A tyrosine sits on a helix of the target, a heavy-metal-associated domain-containing protein from a Hyphomicrobiaceae bacterium, with an asparagine and an arginine close by. What should a 63-residue minibinder offer such a surface? Every structure and outcome here comes from computation, and none from experiment.

Target: MIAMAASVSAVLTNSLGARVLTLRRRRDRRASAVFSIPALNCEHCVEAIANALYRLDGVEAVHGEPASRLIRVDYFADRADPAGIAEVMAQRGFEGAAQP

Starting binder: SEEFMKREAKIQVIKMYELAESGEMPLSDNKRRMLDYQYELAKSKYDYNYYNYYDLKGFILSQ

Predicted structure:
């Protein structure tokens, strides 16, 4: 009887944990895009781009490599896409091409 | 002075971060991600660009 009560408790605990994890696994499709930005020529350029991009819904993180003139953007593909990200950067004078 | 403005900007970013952490200033996801980015800059940079704070503040207060 004690063993059966412990088994039922373990099952209920695992079942609740599995339900919570399943609900939190709603599709957040993480993706990355790398952009070549010829105008990326200063240390503060990455900060300006990041500030502009974080205003978009779905941008997770912005990483700059100014020496290589590259920006990598991590985003949620259900809310953002490379074309929209590129447009925001272009509006700020940072036109660039997405890398394959 | 410019040095004063830089120190005040860092203090204000850290304050805003603490308010967001406490739940006193609820933020949408994109506002929170920009705040987190600025908080990391404010904590790590000796020469924090105080224009970042003004941009952040304007965005957080916007609708």
């Amino acid at each position: 009887m004690i063993a059966m009560a412990a088994s039922v408790s373990a099952v209920l605990t695992n079942s609740l944990g599995a339900r919570v994890l399943t609900l939190r696994r709603r599709r957040d499709r993480r993706a990355s895009a790398v952009f070549s930005i010829p105008a990326l020529n200063c240390e503060h350029c990455v900060e300006a781009i990041a500030n502009a991009l974080y205003r978009l819904d779905g941008v997770e993180a912005v990483h700059g490599e100014p020496a290589s003139r590259l920006i990598r953007v991590d985003y949620f593909a259900d809310r953002a896409d490379p074309a929209g990200i590129a447009e925001v950067m272009a509006q700020r004078g940072f036109e660039g091409a997405a890398q394959p | 002075s410019e040095e004063f403005m830089k120190r005040e900007a860092k203090i204000q970013v850290i304050k805003m971060y603490e308010l967001a952490e406490s739940g006193e200033m609820p933020l949408s996801d994109n506002k929170r991600r920009m705040l987190d980015y600025q908080y990391e800059l404010a904590k790590s940079k000796y020469d924090y660009n105080y224009y970042n704070y003004y941009d952040l503040k304007g965005f957080i207060l916007s609708q």

That tyrosine is the target's Y54. The binder meets the site with its second and third helices and the loop between them. Each round mutates the incumbent, the best design so far, and is judged against it. Mutated residues always belong to the binder, and the partners they touch to the target.

## Round 1: N49Q and N52Y

Loop residue N49 grazes the target's H44 and E47, while N52, on the third helix, hydrogen-bonds to E47 and N51. Do N49Q and N52Y strengthen or weaken the predicted complex?

Neither, and the starting design stays. Q49 rests on H44, while Y52 bonds to H44 and leans on E47. These gains may simply offset the asparagine's lost bonds.

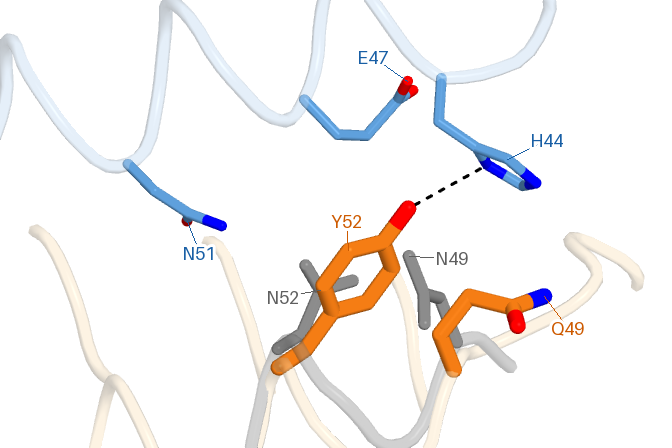
N52Y and N49Q beside the target's H44, E47 and N51, with old side chains gray, new ones orange and target residues blue. Only one of the repeated predictions is pictured each time, with dashes for its possible hydrogen bonds; the description keeps to bonds found in a majority of the models.

## Round 2: E24K, N49Q and K57L

E24 and K57 have no lasting partners, and N49 only brushes H44 and E47. What verdict would you give E24K, N49Q and K57L?

Favourable: predicted binding rises, and all three are kept. The longer Q49 lies against H44 and hydrogen-bonds to it, while K24 and L57 find no steady contact. The binder's D47 also meets H44, though its L41 loosens from E47 and its D55 loses a salt bridge to R55. Better reach at 49 may help, but the credit cannot be divided.

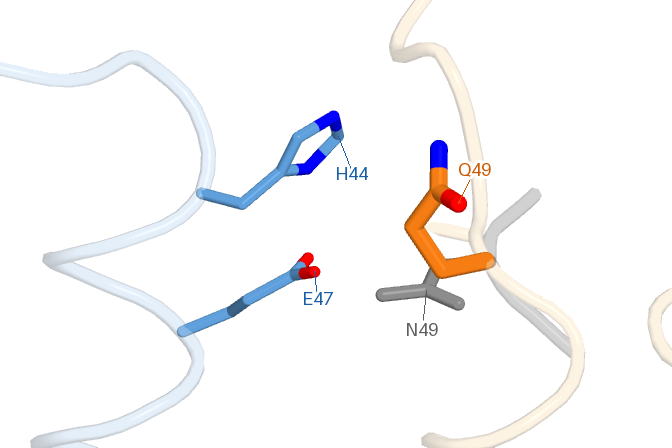
N49Q with the target's H44 and E47.

## Round 3: R33A and D55E

R33, on the second helix, lies against the target's Y54, E60 and F76. D55, on the third, bonds to R55 through its own backbone. Do R33A and D55E make the binder less effective?

Yes, far less in the prediction, with no dependable pose. Alanine cannot span the surface that arginine covers, a plausible cause, although D55E may contribute.

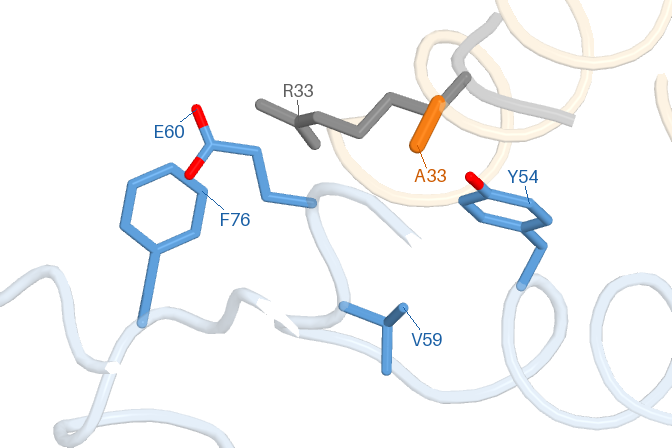
R33A with the target's Y54, E60 and F76.

## Round 4: M34A and Q49D

M34 rests on the target's N51 and Y54, and Q49 holds H44. Do M34A and Q49D tighten or loosen the modelled complex?

They loosen it greatly, leaving its arrangement uncertain. Both side chains shorten, and aspartate brings negative charge near the target's E47. Either change could be responsible.

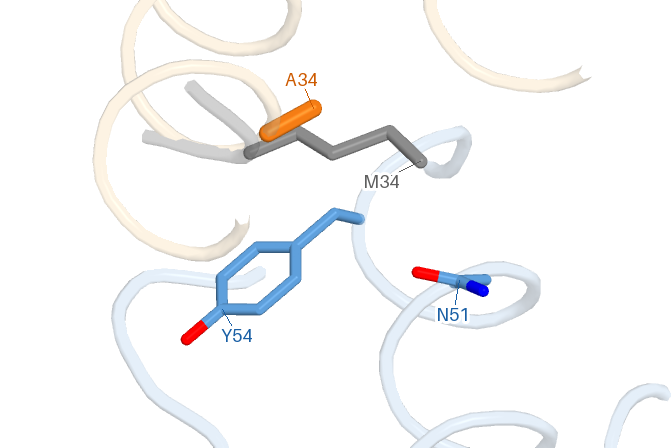
M34A with the target's N51 and Y54.

## Round 5: M34V and Y46K

M34 covers N51 and Y54. The loop's Y46 lies on the target's H44 and E47, hydrogen-bonding to both and to the backbone of E43. How would you judge M34V with Y46K?

Very unfavourably: predicted binding plunges, and no convincing complex forms. Lysine might seem suited to these glutamates, but it lacks tyrosine's flat ring, and valine lacks methionine's reach.

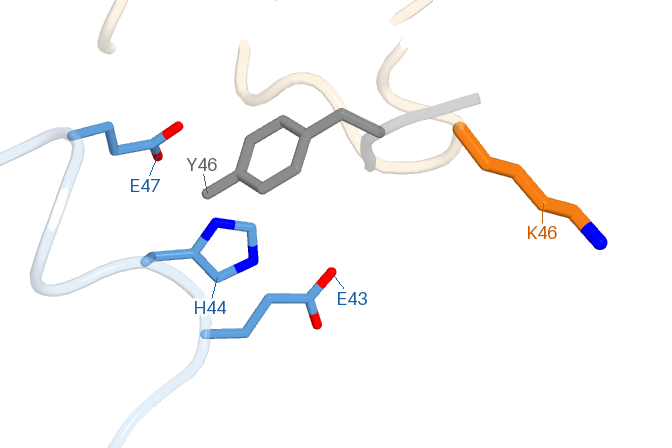
Y46K overlaid on the incumbent's pose, with the target's E43, H44 and E47.

## Round 6: R33M and D55E

R33 spans Y54, E60 and F76, and D55 has its backbone bond to R55. Is the binder less effective with R33M and D55E?

Much less, by prediction, and its placement is unreliable. Methionine keeps much of arginine's length, so the missing charge near E60 may matter. D55E is again an alternative explanation.

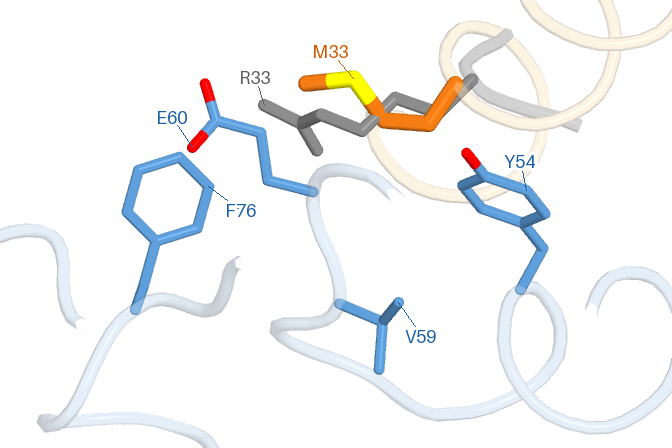
R33M with the target's Y54, E60 and F76.

## Round 7: N30Y and D47S

N30, early in the second helix, bonds to the backbone of the target's R55, while D47 touches H44. Will N30Y and D47S strengthen or weaken the complex?

The model has it weakening sharply, with no settled pose. A bulky ring probably cannot reproduce a small amide's close approach to a backbone, though serine may also cost the loop a contact.

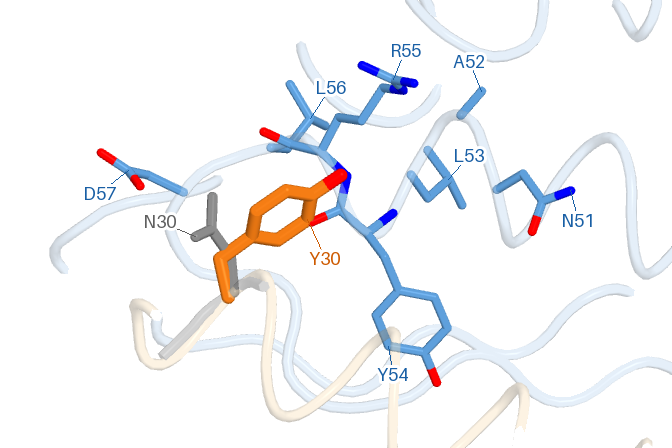
N30Y overlaid on the incumbent's pose, with the target's Y54, R55, L56 and D57.

## Round 8: L41H and Q49H

L41, on the second helix, skims the target's E47, and Q49 bonds to H44. What is your verdict on L41H and Q49H?

Strongly unfavourable for predicted binding, with the docking left in doubt. Histidine can form hydrogen bonds, but its rigid ring may not place them where a flexible glutamine does.

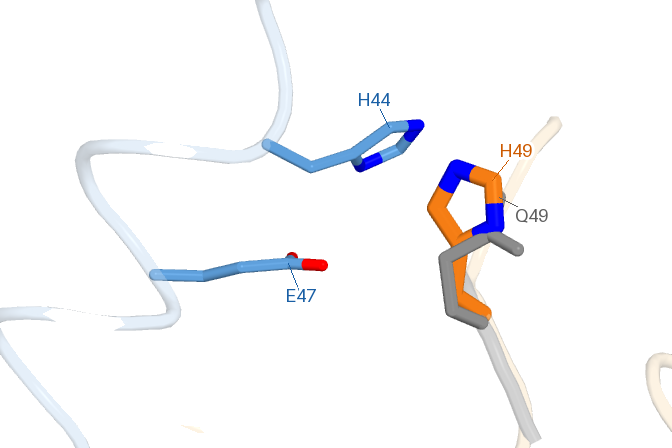
Q49H overlaid on the incumbent's pose, with the target's H44 and E47.

## Round 9: R33H and Q38T

R33 lies across Y54, E60 and F76, while Q38, further along that helix, bonds to the target's N51. Do R33H and Q38T reduce the binder's effectiveness?

Yes, steeply in the model, which yields no trustworthy complex. Histidine is shorter than arginine and mostly uncharged, and threonine lacks an amide to pair with N51. Both losses could count.

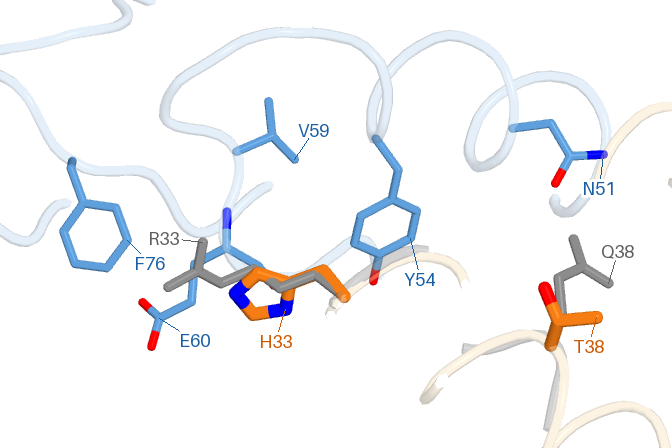
R33H and Q38T overlaid on the incumbent's pose, with the target's N51, Y54, E60 and F76.

## Round 10: Y51F and D55L

On the third helix, Y51 hardly meets the target's H44 and E47, and D55 bonds through its backbone to R55. Is the complex stronger or weaker with Y51F and D55L?

Far weaker, as computed, and without a credible pose. The contacts explain little, since leucine keeps the backbone. Removing an acid near the target's arginine is one possibility.

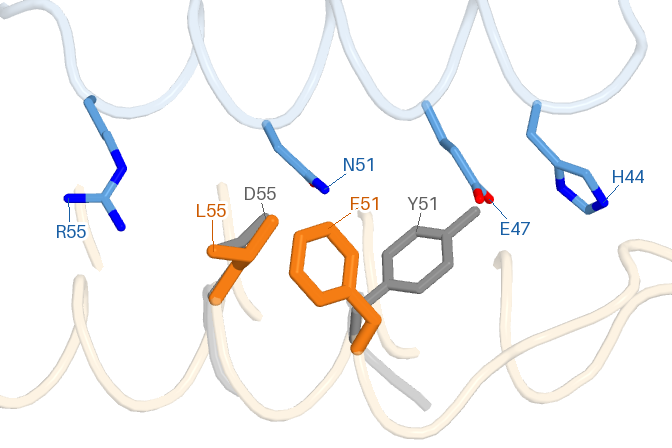
D55L and Y51F overlaid on the incumbent's pose, with the target's H44, E47, N51 and R55.

## Round 11: Q38N and D55E

Q38 bonds to N51, and D55 reaches R55 only by its backbone. Where do you stand on Q38N with D55E?

The verdict is favourable: predicted binding improves, and both mutations carry forward. N38 preserves the N51 bond, and the longer E55 forms salt bridges with the target's R55 and R92, although the binder's R33 leaves F76. Since glutamate works here, the R33 replacements become the likelier culprits in rounds 3 and 6.

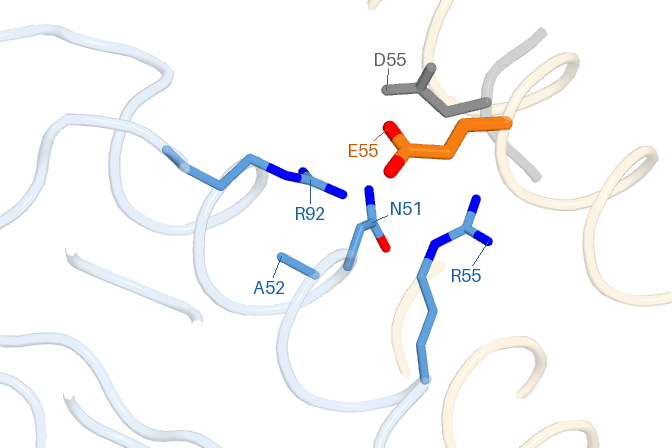
D55E with the target's N51, R55 and R92.

## Round 12: N30M, Y37I and Q49N

N30 bonds to R55's backbone and Q49 to H44. Y37, midway along the second helix, covers the target's E47, A50 and Y54. Do N30M, Y37I and Q49N leave a less effective binder?

Yes, the predicted loss is large and the pose undetermined. Q49N merely restores the starting residue, so suspicion falls more on losing N30's amide or Y37's broad ring.

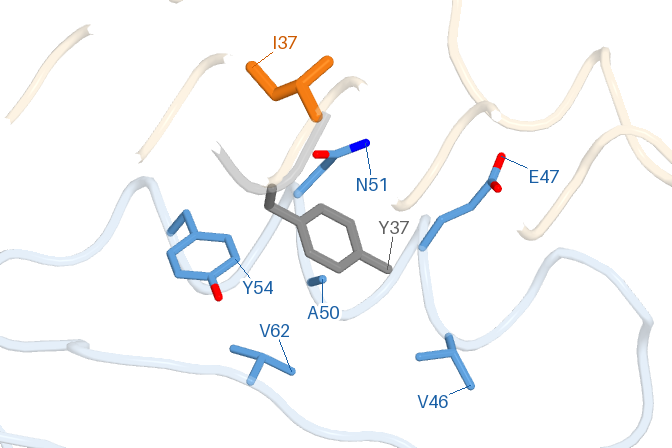
Y37I overlaid on the incumbent's pose, with the target's E47, A50 and Y54.

## Round 13: K43R and N52Y

K43, on the second helix, has no regular partner. N52 bonds to the target's E47 and N51 and rests on E47. Do K43R and N52Y strengthen or weaken the complex?

They strengthen it in the prediction, and both join the incumbent. R43 makes no steady contact, but Y52 bonds to H44's backbone and lies on E47. The pose shifts: the binder's D29 forms a salt bridge with R79, its N30 settles on R55, and its Y37 reaches N51. In exchange, its Y46 loses bonds to E43 and E47, and its D47 leaves H44. N52Y brings no net gain in round 1, so its value may depend on the accompanying mutations.

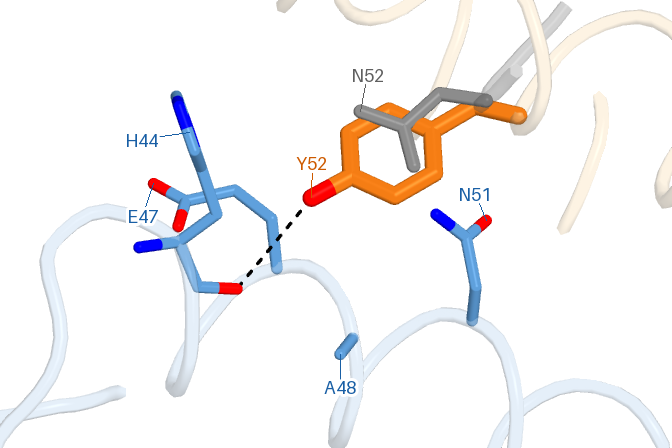
N52Y with the target's H44, E47, A48 and N51.

## Round 14: Q49S and E55L

Q49 holds H44, and E55, in the shifted pose, contacts R55 through a backbone bond. How would you rate Q49S with E55L?

Very poorly: computed binding drops, and no clear pose emerges. Serine is probably too short to replace glutamine, and leucine again removes an acid near the target's arginine.

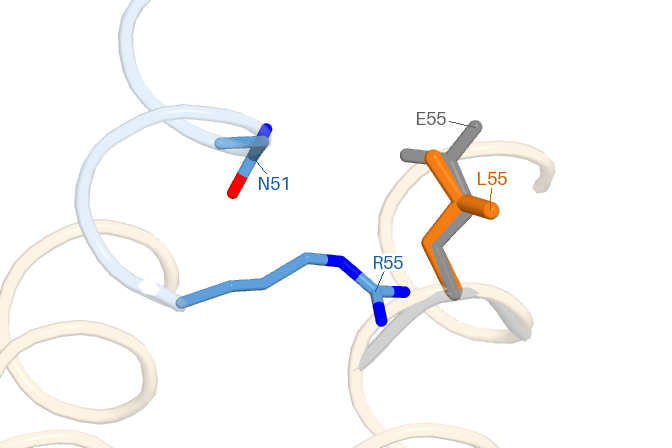
E55L overlaid on the incumbent's pose, with the target's N51 and R55.

## Round 15: D29E, N30D and N38H

D29 pairs with the target's R79, N30 sits against R55 and bonds to its backbone, and N38 bonds to N51. Do D29E, N30D and N38H make binding less effective?

Yes, by a wide predicted margin, with no reliable docking. Aspartate matches asparagine's shape but cannot donate a hydrogen bond to a backbone carbonyl. That may matter, though the other two mutations cloud the case.

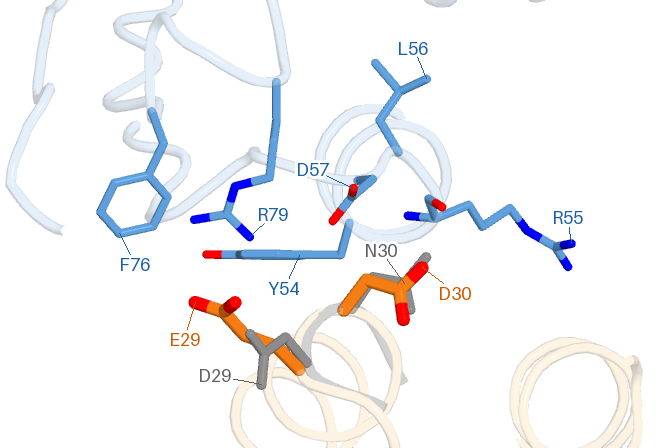
N30D and D29E overlaid on the incumbent's pose, with the target's R55, D57 and R79.

## Round 16: N38S and Q49M

N38 and Q49 hydrogen-bond to the target's N51 and H44, respectively. Do N38S and Q49M firm up or weaken the complex?

They weaken the modelled complex severely, and its geometry is unresolved. Both amides disappear: serine may fall short of N51, while methionine offers length with little capacity for hydrogen bonding.

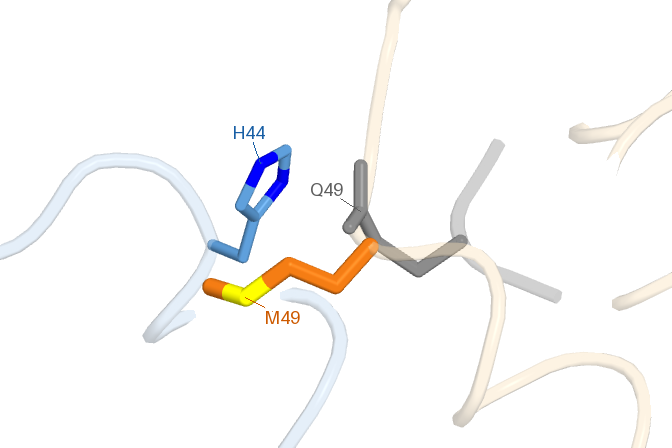
Q49M overlaid on the incumbent's pose, with the target's H44.

## Round 17: N30Y, M34E and D47Q

N30 holds R55, M34 covers N51 and Y54, and the binder's D47 sits near the like-charged E43 of the target. What verdict do N30Y, M34E and D47Q earn?

A very unfavourable one for predicted binding, with no believable pose. Any relief of repulsion in the loop is probably outweighed by bulk at 30 or by charge against Y54's ring.

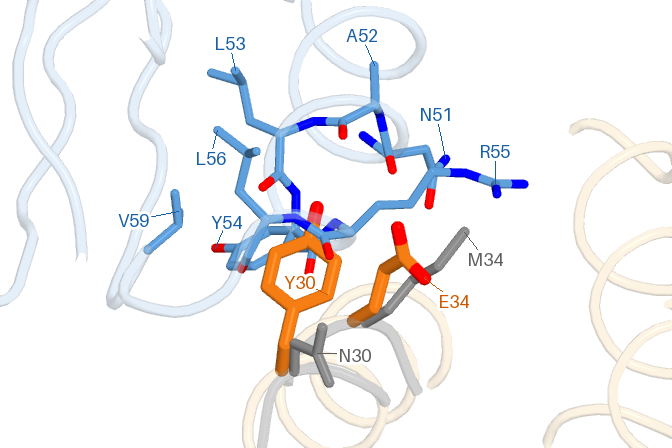
N30Y and M34E overlaid on the incumbent's pose, with the target's N51, Y54 and R55.

## Round 18: M34F and E55G

M34 nestles against N51 and Y54, and E55's backbone bonds to R55. Do M34F and E55G cost the binder effectiveness?

Yes, heavily in the prediction, which cannot place it securely. Phenylalanine is hydrophobic but may be too rigid for methionine's niche, while glycine removes the acid and tends to destabilize helices.

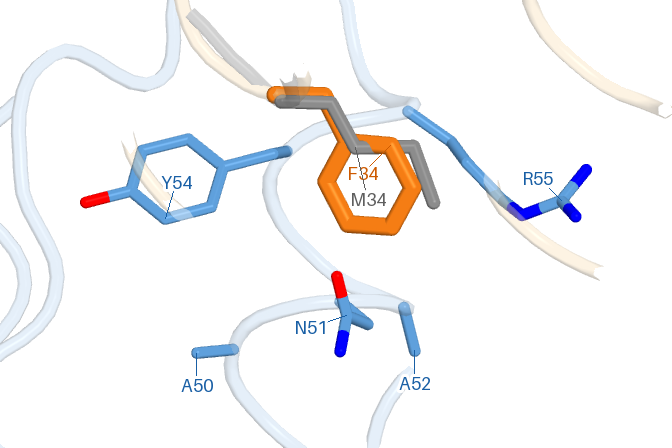
M34F overlaid on the incumbent's pose, with the target's N51, Y54 and R55.

## Round 19: N30H and Y52E

N30 bonds to R55's backbone and Y52 to H44's, with the tyrosine also resting on E47. Do N30H and Y52E strengthen or weaken the complex?

They weaken it greatly in the model, and the pose moves. H30 trades its backbone bond for contact with L56 and D57, and E52 scarcely reaches E47, perhaps repelled by it. The binder's R33 regains F76, but its D29 loses the R79 salt bridge and its Q49 the H44 bond.

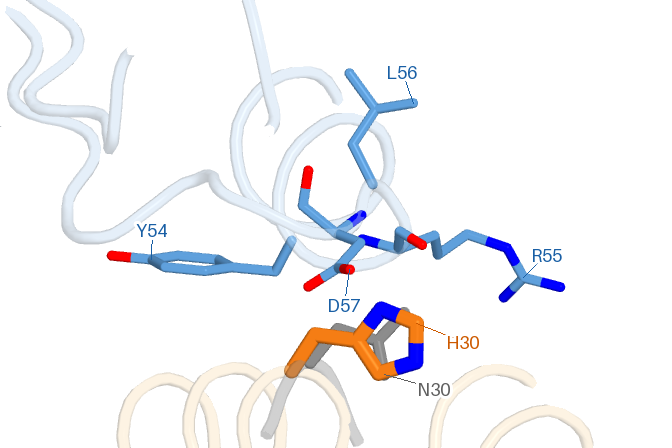
N30H with the target's Y54, R55, L56 and D57.

## What the target wants

The best design comes from round 13 and carries E24K, Q38N, K43R, N49Q, N52Y, D55E and K57L. Its predicted binding is far better than the start's, and its interface is modelled with confidence.

Final binder: SEEFMKREAKIQVIKMYELAESGKMPLSDNKRRMLDYNYELARSKYDYQYYYYYELLGFILSQ

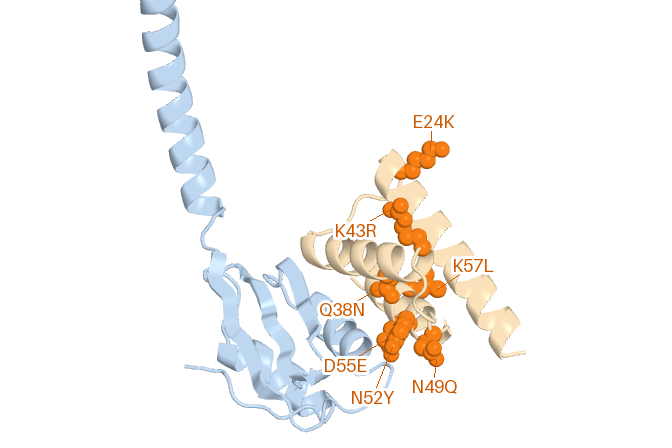
The final complex, with the target pale blue, the binder pale orange and side chains that differ from the start as orange spheres.

So what do the predictions favor? Around the target's Y54, they favor a long, positive R33, a flexible, hydrophobic M34 and an aromatic Y37 on the binder. They favor amides at binder positions 30, 38 and 49, facing R55's backbone, N51 and H44. Tyrosines at 46 and 52, helped by L41, cover the target's H44 and E47. The binder's D29 pairs with R79, and an acid at 55 sits near R55, against which the binder's F59 also rests.

The predictions disfavor shortening 33, 34 or 37, putting rings at 30, removing the acid at 55, and adding acids at 49 or 52 near the target's E47. Because every round changes several residues, these preferences are inferences, firmest where different replacements at one position fare alike.